Student: I want to learn what makes a nanobody better against one target, a putative quinol monooxygenase from Acidocella sp. Its sequence, possibly one domain of the protein, is MAQSEQIHVFAILIAQPGKEQILRDALLAMIEPTKKEPGCISYMIHQDQKNPAAFYFFEIYKDQAATDFHMGSPYLAALVDEVGPILTAPPVIAQTKLIGGS
The nanobody we start from, numbered sequentially along the chain, is QVQLVESGGGLVQAGGSLRLSCAASGSIASINVMGWYRQAPGKQRELVAAINIHGVTYYADSVKGRFTISRDNAKNTVYLQMNSLKPGDTAVYYCNLKNLYGWGADDYWGQGTQVTVSS

Predicted structure:
Amino acid sequence: MAQSEQIHVFAILIAQPGKEQILRDALLAMIEPTKKEPGCISYMIHQDQKNPAAFYFFEIYKDQAATDFHMGSPYLAALVDEVGPILTAPPVIAQTKLIGGS
Amino acid sequence: QVQLVESGGGLVQAGGSLRLSCAASGSIASINVMGWYRQAPGKQRELVAAINIHGVTYYADSVKGRFTISRDNAKNTVYLQMNSLKPGDTAVYYCNLKNLYGWGADDYWGQGTQVTVSS
């Protein structure tokens, strides 16, 4: 039943034209500190194959407390300050529960 | 509303130390980050250091090993110990608190305190 407490987080960030590599590098720097967080199960960053400016996150946290720990981290706050001006729009972020799959 | 009261700035010789304090009061969210930004004349404001309620820290590369941020949660007070100060650290230092809510954050700023490092 531990998986029923898990929070799956999806996020989408899209770089402005010419800012793709800057965004990519800033996002990849999040992996090391996030992997050390208590309750971070998975932290995956993807780049769209057709649109290299689009980046997709899939994150798994053990429970809501672990999710809140990540969302309140100072390195995430620093990332938001750094990359906000180079995005086309505010990030799309969703905290979800798995409701089905194969 | 959040109010931030800063103290501890001043003039110091290169190689010296200063300690900044910032006390927060008002509507502080349970998920929040406190920290320090600085702005030198003609430059953009930059994040120096930040700390959350769990003691997790962030430092700009330019201050790592020289500056230490700490926090007293009971007093909602953040401290910045600045050692081995260089003339390049000269700036107005602003205390910042971010209340974090779902889609966004409310940023609150102090009035700033001048730090001047003479060569």
How does it sit?

Tutor: Mostly on a helical, largely nonpolar surface of the target. In CDR2, Val56 rests against Phe69, Pro74 and Tyr75 of the target, Tyr58 covers Pro74, Tyr75 and Ala78, His54 meets Phe69, and Asn52 touches Pro74 and hydrogen-bonds to the backbone of Gly72. In CDR1, Ile31 lies on Asp68 and Val33 on Pro74. In CDR3, Lys98 touches Ala77 and forms a salt bridge with Asp81, Leu100 meets Gly72, and Trp103 reaches Ile93. The framework adds Leu47 against Ala78 and a hydrogen bond from Tyr37 to Asp81. Structures and outcomes here are all computed; none is measured. This design is our first template, the running best that each substitution is made on.

Student: The first step changes tyrosine 58 to arginine, in CDR2. What happens?

Tutor: It scores far below the template, which stays as it is. Tyr58 lies over Pro74, Tyr75 and Ala78 of the target, whereas Arg58 has no placement the model trusts. A likely reason is that a charged side chain is a poor exchange for an aromatic one on this mostly nonpolar patch.

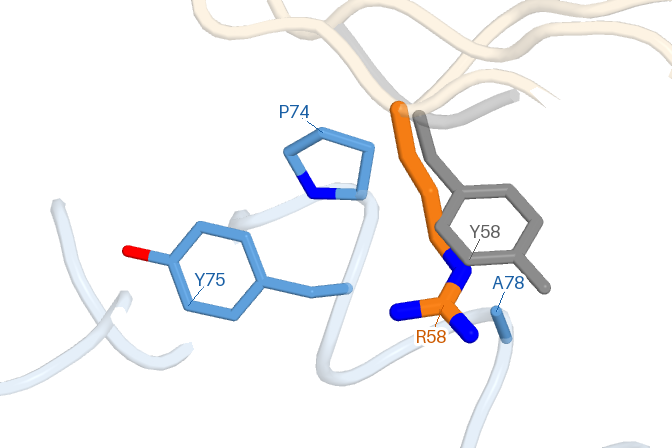
Tyrosine 58 to arginine near target residues Pro74, Tyr75 and Ala78, with the old side chain gray, the new one orange and the target blue. Throughout, dashed lines are the polar contacts of just the one model drawn; the discussion ignores those that don't recur across predictions.

Student: Next door in CDR2, threonine 57 becomes phenylalanine. Does that matter?

Tutor: Predicted binding is essentially unchanged, so the template is kept. Thr57 only grazes the target's Pro74, and Phe57 does no more. The added aromatic bulk probably finds little target surface to cover.

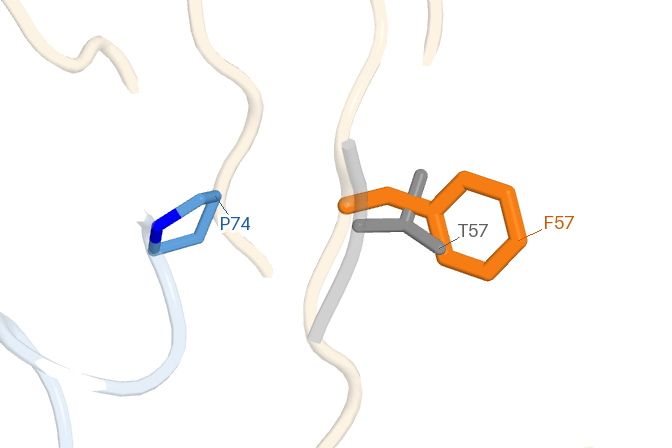
Threonine 57 to phenylalanine, with target residue Pro74.

Student: Now two substitutions in CDR3: tyrosine 101 to arginine and aspartate 107 to asparagine. How does the pair do?

Tutor: It is a better predicted binder, and both substitutions enter the template. Neither position has a lasting contact with the target before or after, so the contacts don't explain the gain. The pair does make the binder more positive, which may suit a surface containing Asp68 and Asp81, but that is only an inference. Nor can we say which substitution matters.

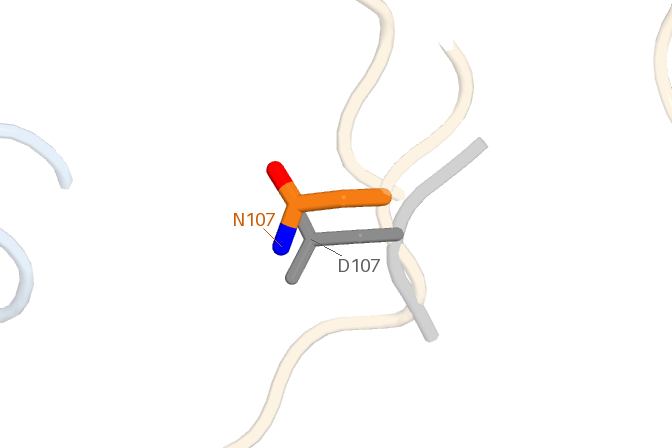
Aspartate 107 to asparagine, with no target residue close enough to be drawn.

Student: On that new template, valine 56 in CDR2 becomes threonine and glycine 104 in CDR3 becomes valine. Better or worse?

Tutor: Worse: the modelled interaction gets weaker, and the template stands. Thr56 still meets the target's Phe69 and Pro74 but loses Tyr75, while residue 104 has no steady contact either way. Elsewhere, Leu47 and Tyr58 lose Ala78 and His54 loses Phe69, though Asn107 gains a hydrogen bond to Asp81. Threonine's polar hydroxyl may suit this greasy spot less than valine does, but the pair doesn't isolate it.

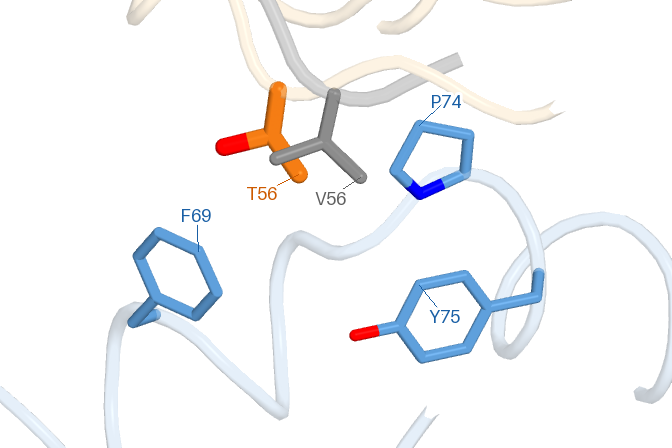
Valine 56 to threonine in the first pairing, with target residues Phe69, Pro74 and Tyr75.

Student: The same valine 56 to threonine returns, this time with serine 30 to arginine in CDR1. Does the new partner change the picture?

Tutor: No, this pair is also inferior by the score, and the template is unchanged. Arg30 finds no steady partner on the target, just as Ser30 had none. Thr56 keeps Pro74 but gives up Phe69 and Tyr75. That again fits a preference for a fully nonpolar side chain at 56, although Arg30 could share the blame.

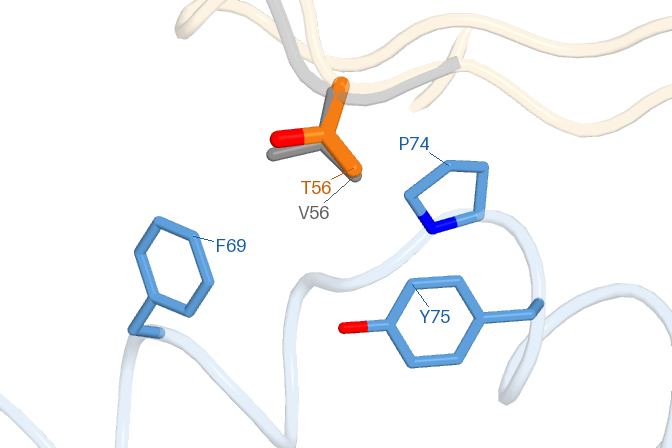
Valine 56 to threonine in the second pairing, with target residues Phe69, Pro74 and Tyr75.

Student: What about tyrosine 58 to lysine in CDR2 together with tryptophan 103 to histidine in CDR3?

Tutor: Predicted binding is reduced, and neither substitution is kept. Lys58 holds on to the target's Pro74 and Ala78 but not Tyr75. Trp103, which in this template lies among Val80, Val83, Pro91 and Ile93, gives way to a histidine with no steady contact, and Leu47 also loses Ala78. Histidine is smaller and more polar than tryptophan, so it probably fills that nonpolar site poorly; how much each substitution costs is unknown.

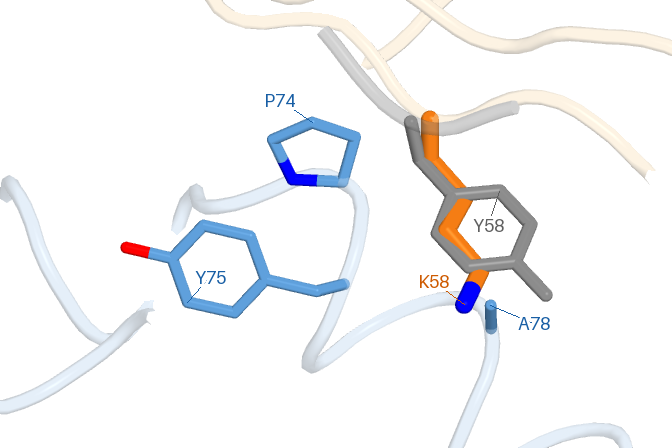
Tyrosine 58 to lysine, with target residues Pro74, Tyr75 and Ala78.

Student: Here two aromatics go in: threonine 57 to tyrosine in CDR2 and leucine 100 to phenylalanine in CDR3. Do they help?

Tutor: They leave the score about where it was, so the template remains. Tyr57 merely brushes Pro74, as Thr57 does. Phe100 trades Leu100's contact with the target's Gly72 for one with Ala77, and Tyr37 now rests against Asp81. One nonpolar contact seems to replace another, with no clear net gain.

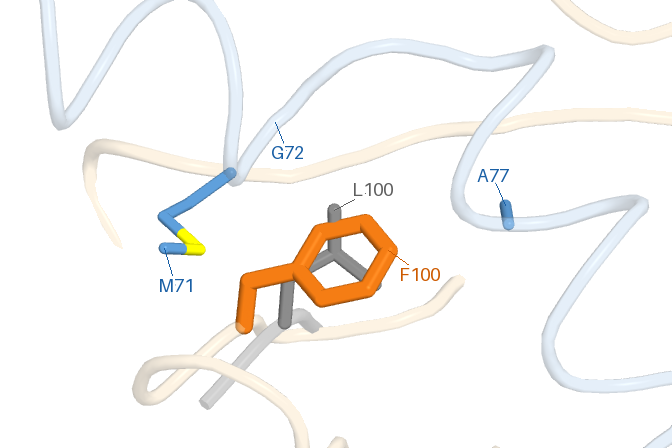
Leucine 100 to phenylalanine, with target residues Met71, Gly72 and Ala77.

Student: The next pair is asparagine 52 to phenylalanine in CDR2 and leucine 100 to glutamine in CDR3. What is the verdict?

Tutor: This one is far inferior by the score, and the template holds. Asn52 had hydrogen-bonded to the backbone of the target's Gly72 and touched Pro74, and Leu100 had met Gly72. With both replaced, the model gives no dependable placement. Phenylalanine may be too bulky at 52, and glutamine swaps a nonpolar side chain for a polar one at 100, but the two effects can't be separated.

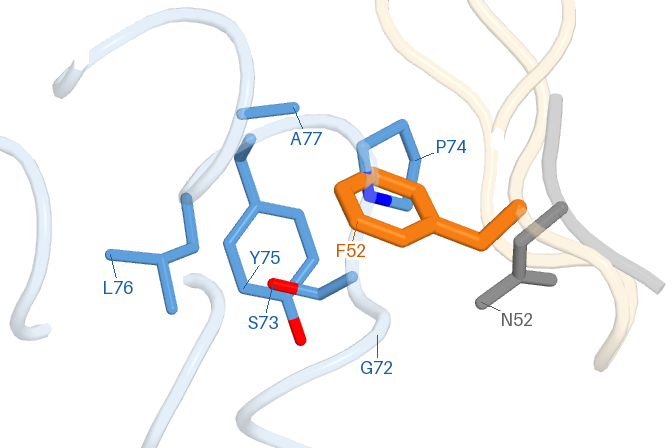
Asparagine 52 to phenylalanine, laid onto the earlier design's pose, with target residues Gly72, Ser73, Pro74, Tyr75, Leu76 and Ala77.

Student: Now isoleucine 31 to asparagine in CDR1 and tyrosine 58 to isoleucine in CDR2. How do they fare?

Tutor: The modelled interaction gets stronger, and both substitutions join the template. Asn31 gives up Ile31's contact with the target's Asp68 and only skims Gly72. Ile58 keeps Pro74 and Tyr75 but drops Ala78, which Leu47 loses too. On paper that is less contact, so the contacts don't account for the gain. At least Ile58 keeps the site nonpolar, unlike arginine or lysine.

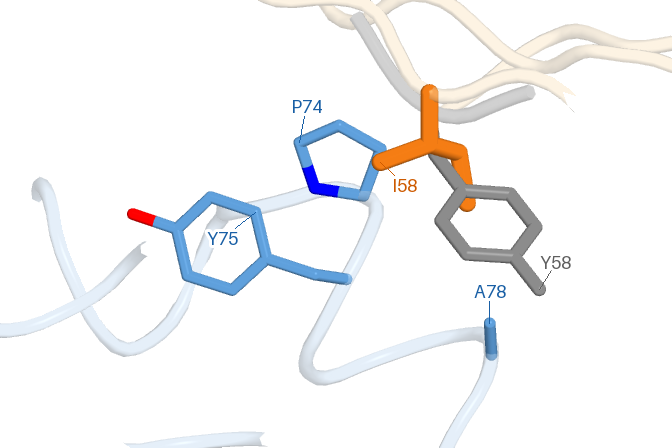
Tyrosine 58 to isoleucine, with target residues Pro74, Tyr75 and Ala78.

Student: Valine 56 comes up again, alone this time, changed to serine. Does it hold up?

Tutor: It scores below the template, which keeps its valine. Val56 touches Phe69 and Pro74 of the target here, and Ser56 retains only Pro74. Since nothing else changes, the loss belongs to this substitution. Serine is smaller and more polar, a likely handicap beside Phe69.

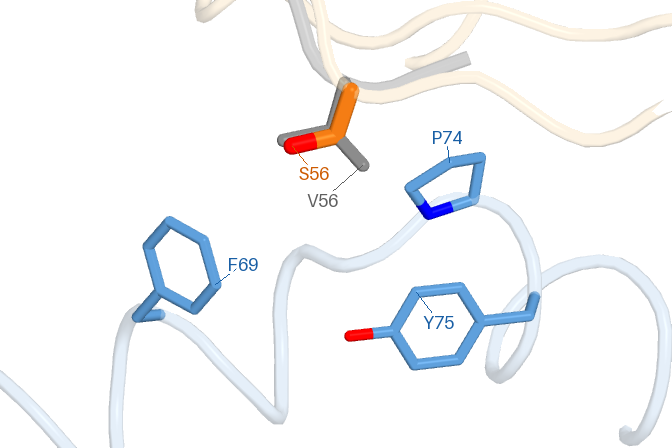
Valine 56 to serine, with target residues Phe69, Pro74 and Tyr75.

Student: Back in CDR1, the new asparagine 31 becomes lysine. Does a positive charge pay off there?

Tutor: Not noticeably: predicted binding is unchanged and the template keeps Asn31. Lys31 does form a salt bridge with the target's Asp68, where Asn31 only skims Gly72. Opposite charges explain the new contact, but perhaps its benefit is offset by the cost of stripping water from both groups.

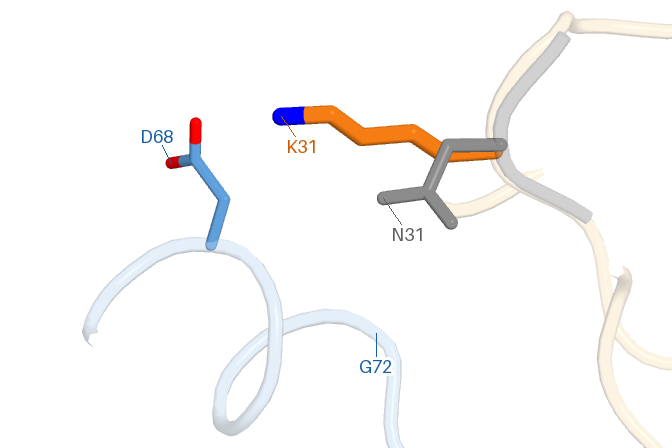
Asparagine 31 to lysine, with target residues Asp68 and Gly72.

Student: And asparagine 31 to histidine?

Tutor: Again there is no real difference, and Asn31 stays in the template. His31 has no steady contact with the target, so even the light touch on Gly72 goes. That touch was probably worth little to begin with.

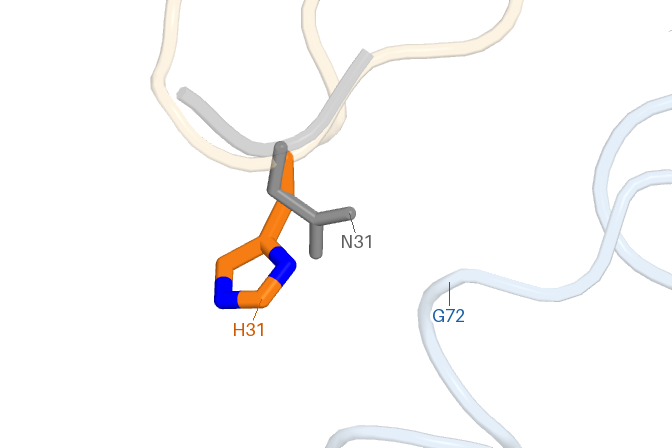
Asparagine 31 to histidine, with target residue Gly72.

Student: Then valine 33 in CDR1 and leucine 100 in CDR3 both become phenylalanine. What do the predictions say?

Tutor: The pair is a far poorer predicted binder, so the template is retained. Val33 had rested on the target's Pro74 and Leu100 on Gly72; neither phenylalanine gets a placement to rely on. Leucine 100 to phenylalanine was neutral in an earlier pair, so suspicion falls on the extra bulk at 33, without proof.

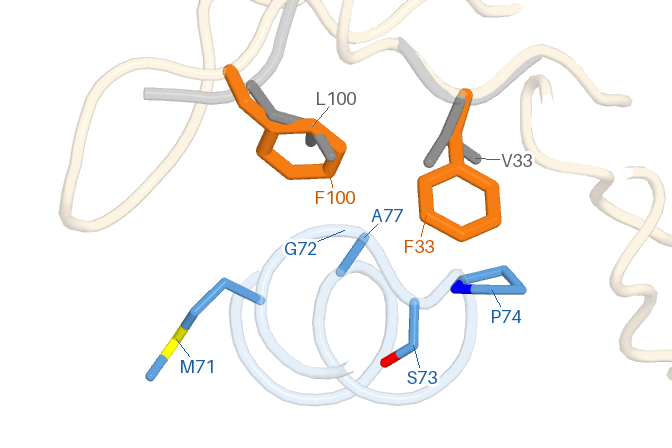
Valine 33 and leucine 100 both to phenylalanine, laid onto the earlier design's pose, with target residues Met71, Gly72, Ser73, Pro74 and Ala77.

Student: How about threonine 57 to isoleucine in CDR2 with lysine 98 to glycine in CDR3?

Tutor: Predicted binding is greatly reduced, and the template doesn't change. Lys98 had touched the target's Ala77 and formed a salt bridge with Asp81, and glycine has no side chain to do either. Position 57 has accepted other side chains with little effect, so losing the lysine is the likelier cause, though this pair doesn't isolate it.

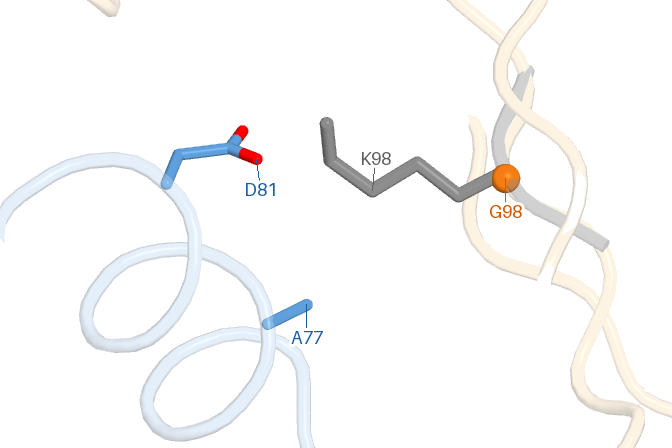
Lysine 98 to glycine, laid onto the earlier design's pose, with target residues Ala77 and Asp81.

Student: Next, valine 56 to asparagine in CDR2 and leucine 100 to aspartate in CDR3?

Tutor: The score falls far below the template's, and neither is adopted. Asn56 still reaches Phe69 and Pro74 of the target, but Asp100 loses Gly72 and only grazes Met71. A negative charge is probably a bad match for that nonpolar neighbourhood, while polar Asn56 may add to the harm.

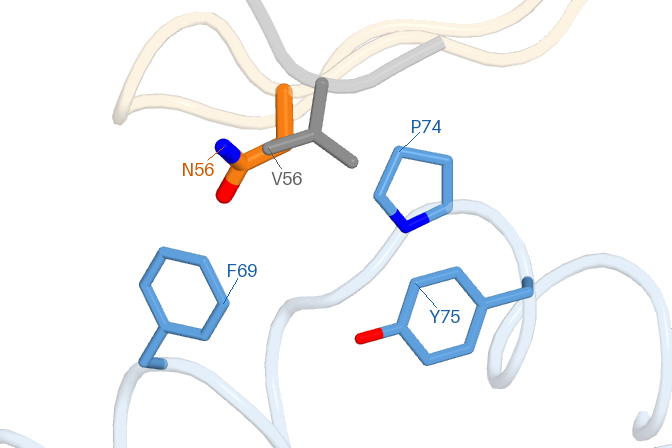
Valine 56 to asparagine, with target residues Phe69, Pro74 and Tyr75.

Student: Asparagine 52 to histidine in CDR2, paired with tryptophan 103 to leucine in CDR3?

Tutor: This is another large drop, and the template survives intact. Asn52's hydrogen bond to the Gly72 backbone and its contact with Pro74 are no longer modelled reliably, nor are Trp103's contacts with Leu13, Val80, Pro91 and Ile93. Leucine is nonpolar but much smaller than tryptophan, so it may leave that site underfilled. Histidine's share is unknown.

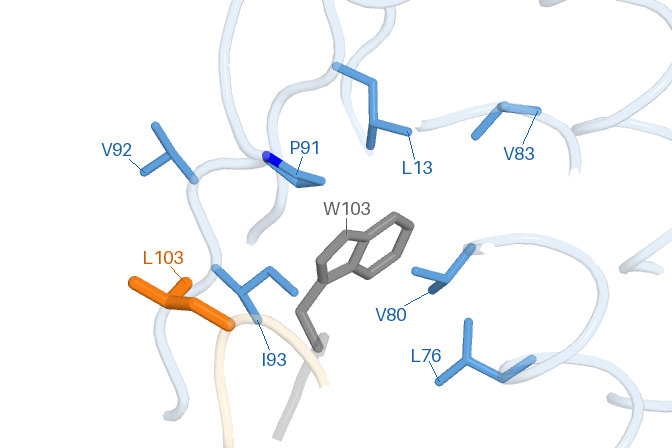
Tryptophan 103 to leucine, with target residues Leu13, Leu76, Val80, Val83, Pro91, Val92 and Ile93.

Student: Asparagine 52 now changes by itself, to serine. What does that do?

Tutor: It scores above the template and becomes part of it. Ser52 loses the hydrogen bond to Gly72 and touches Gly72, Ser73 and Pro74 only lightly. Meanwhile, the side chain of Asn31 gains a hydrogen bond to the backbone of the target's Asp68. The smaller serine may let the loops settle better, but the contacts alone don't prove it.

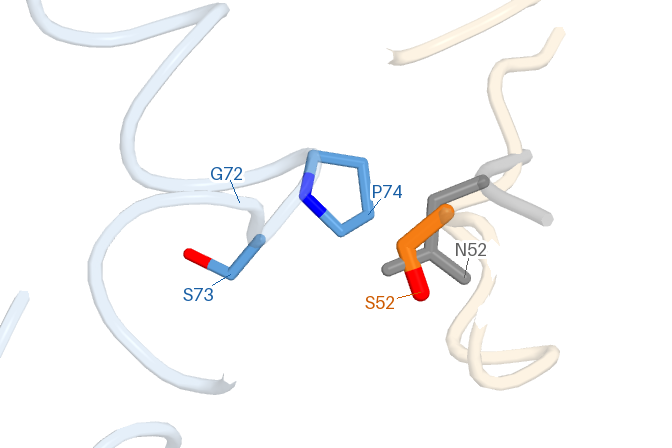
Asparagine 52 to serine, with target residues Gly72, Ser73 and Pro74.

Student: And valine 56 to threonine with isoleucine 58 back to tyrosine, both in CDR2?

Tutor: The pair is far inferior by the score, and the template stays put. Thr56 keeps only Pro74, losing Phe69 and Tyr75 of the target. Tyr58 touches Pro74 and Tyr75 as Ile58 does, and regains Ala78, yet that extra contact doesn't rescue the design. Threonine's polarity is again a plausible problem, but the return of tyrosine may contribute.

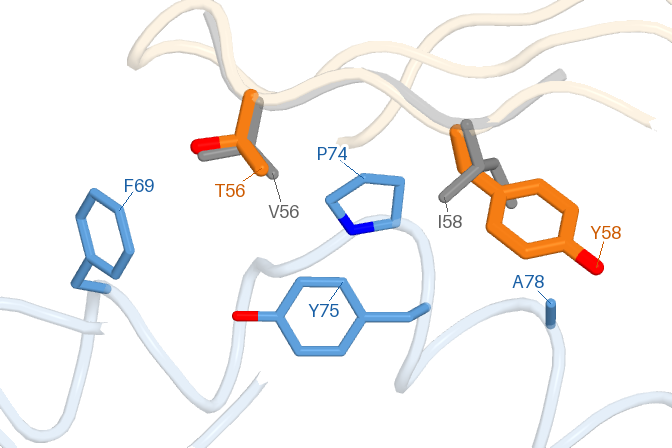
Valine 56 to threonine and isoleucine 58 to tyrosine, with target residues Phe69, Pro74, Tyr75 and Ala78.

Student: So which design comes out on top?

Tutor: The template as it now stands, carrying asparagine 31, serine 52, isoleucine 58, arginine 101 and asparagine 107. It scores far above the starting design, and its modelled interface is confident. Its sequence is QVQLVESGGGLVQAGGSLRLSCAASGSIASNNVMGWYRQAPGKQRELVAAISIHGVTIYADSVKGRFTISRDNAKNTVYLQMNSLKPGDTAVYYCNLKNLRGWGADNYWGQGTQVTVSS

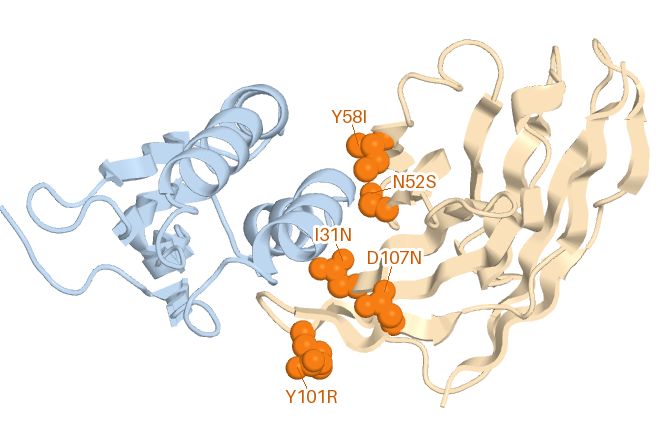
The whole final complex, with the target pale blue, the binder pale orange and the side chains that differ from the start shown as orange spheres.

Student: What, then, does this target want from a binder?

Tutor: The predictions favor nonpolar side chains over the target's Phe69, Pro74 and Tyr75. Position 56 should stay valine: serine alone is worse, and threonine or asparagine does poorly in every pair. Position 58 also wants a nonpolar side chain; arginine alone is very costly, lysine sits in a losing pair, and isoleucine arrives in a winning one.

In CDR3, keep Lys98 for Asp81 and a large aromatic, Trp103, for the nonpolar site around Val80, Pro91 and Ile93. Position 100 suits leucine, perhaps phenylalanine, but probably not polar or charged side chains. All of this CDR3 evidence comes from pairs.

Small is favored at 52, where serine alone helps, and probably at 33, where valine meets Pro74. Position 31 is forgiving among asparagine, lysine and histidine, and 57 matters little. His54 meets Phe69 but was never varied. The gain from Arg101 and Asn107 can't be divided between them or explained by contacts. Above all, avoid putting polarity or charge against the nonpolar patch, and don't assume that more contacts mean a better score.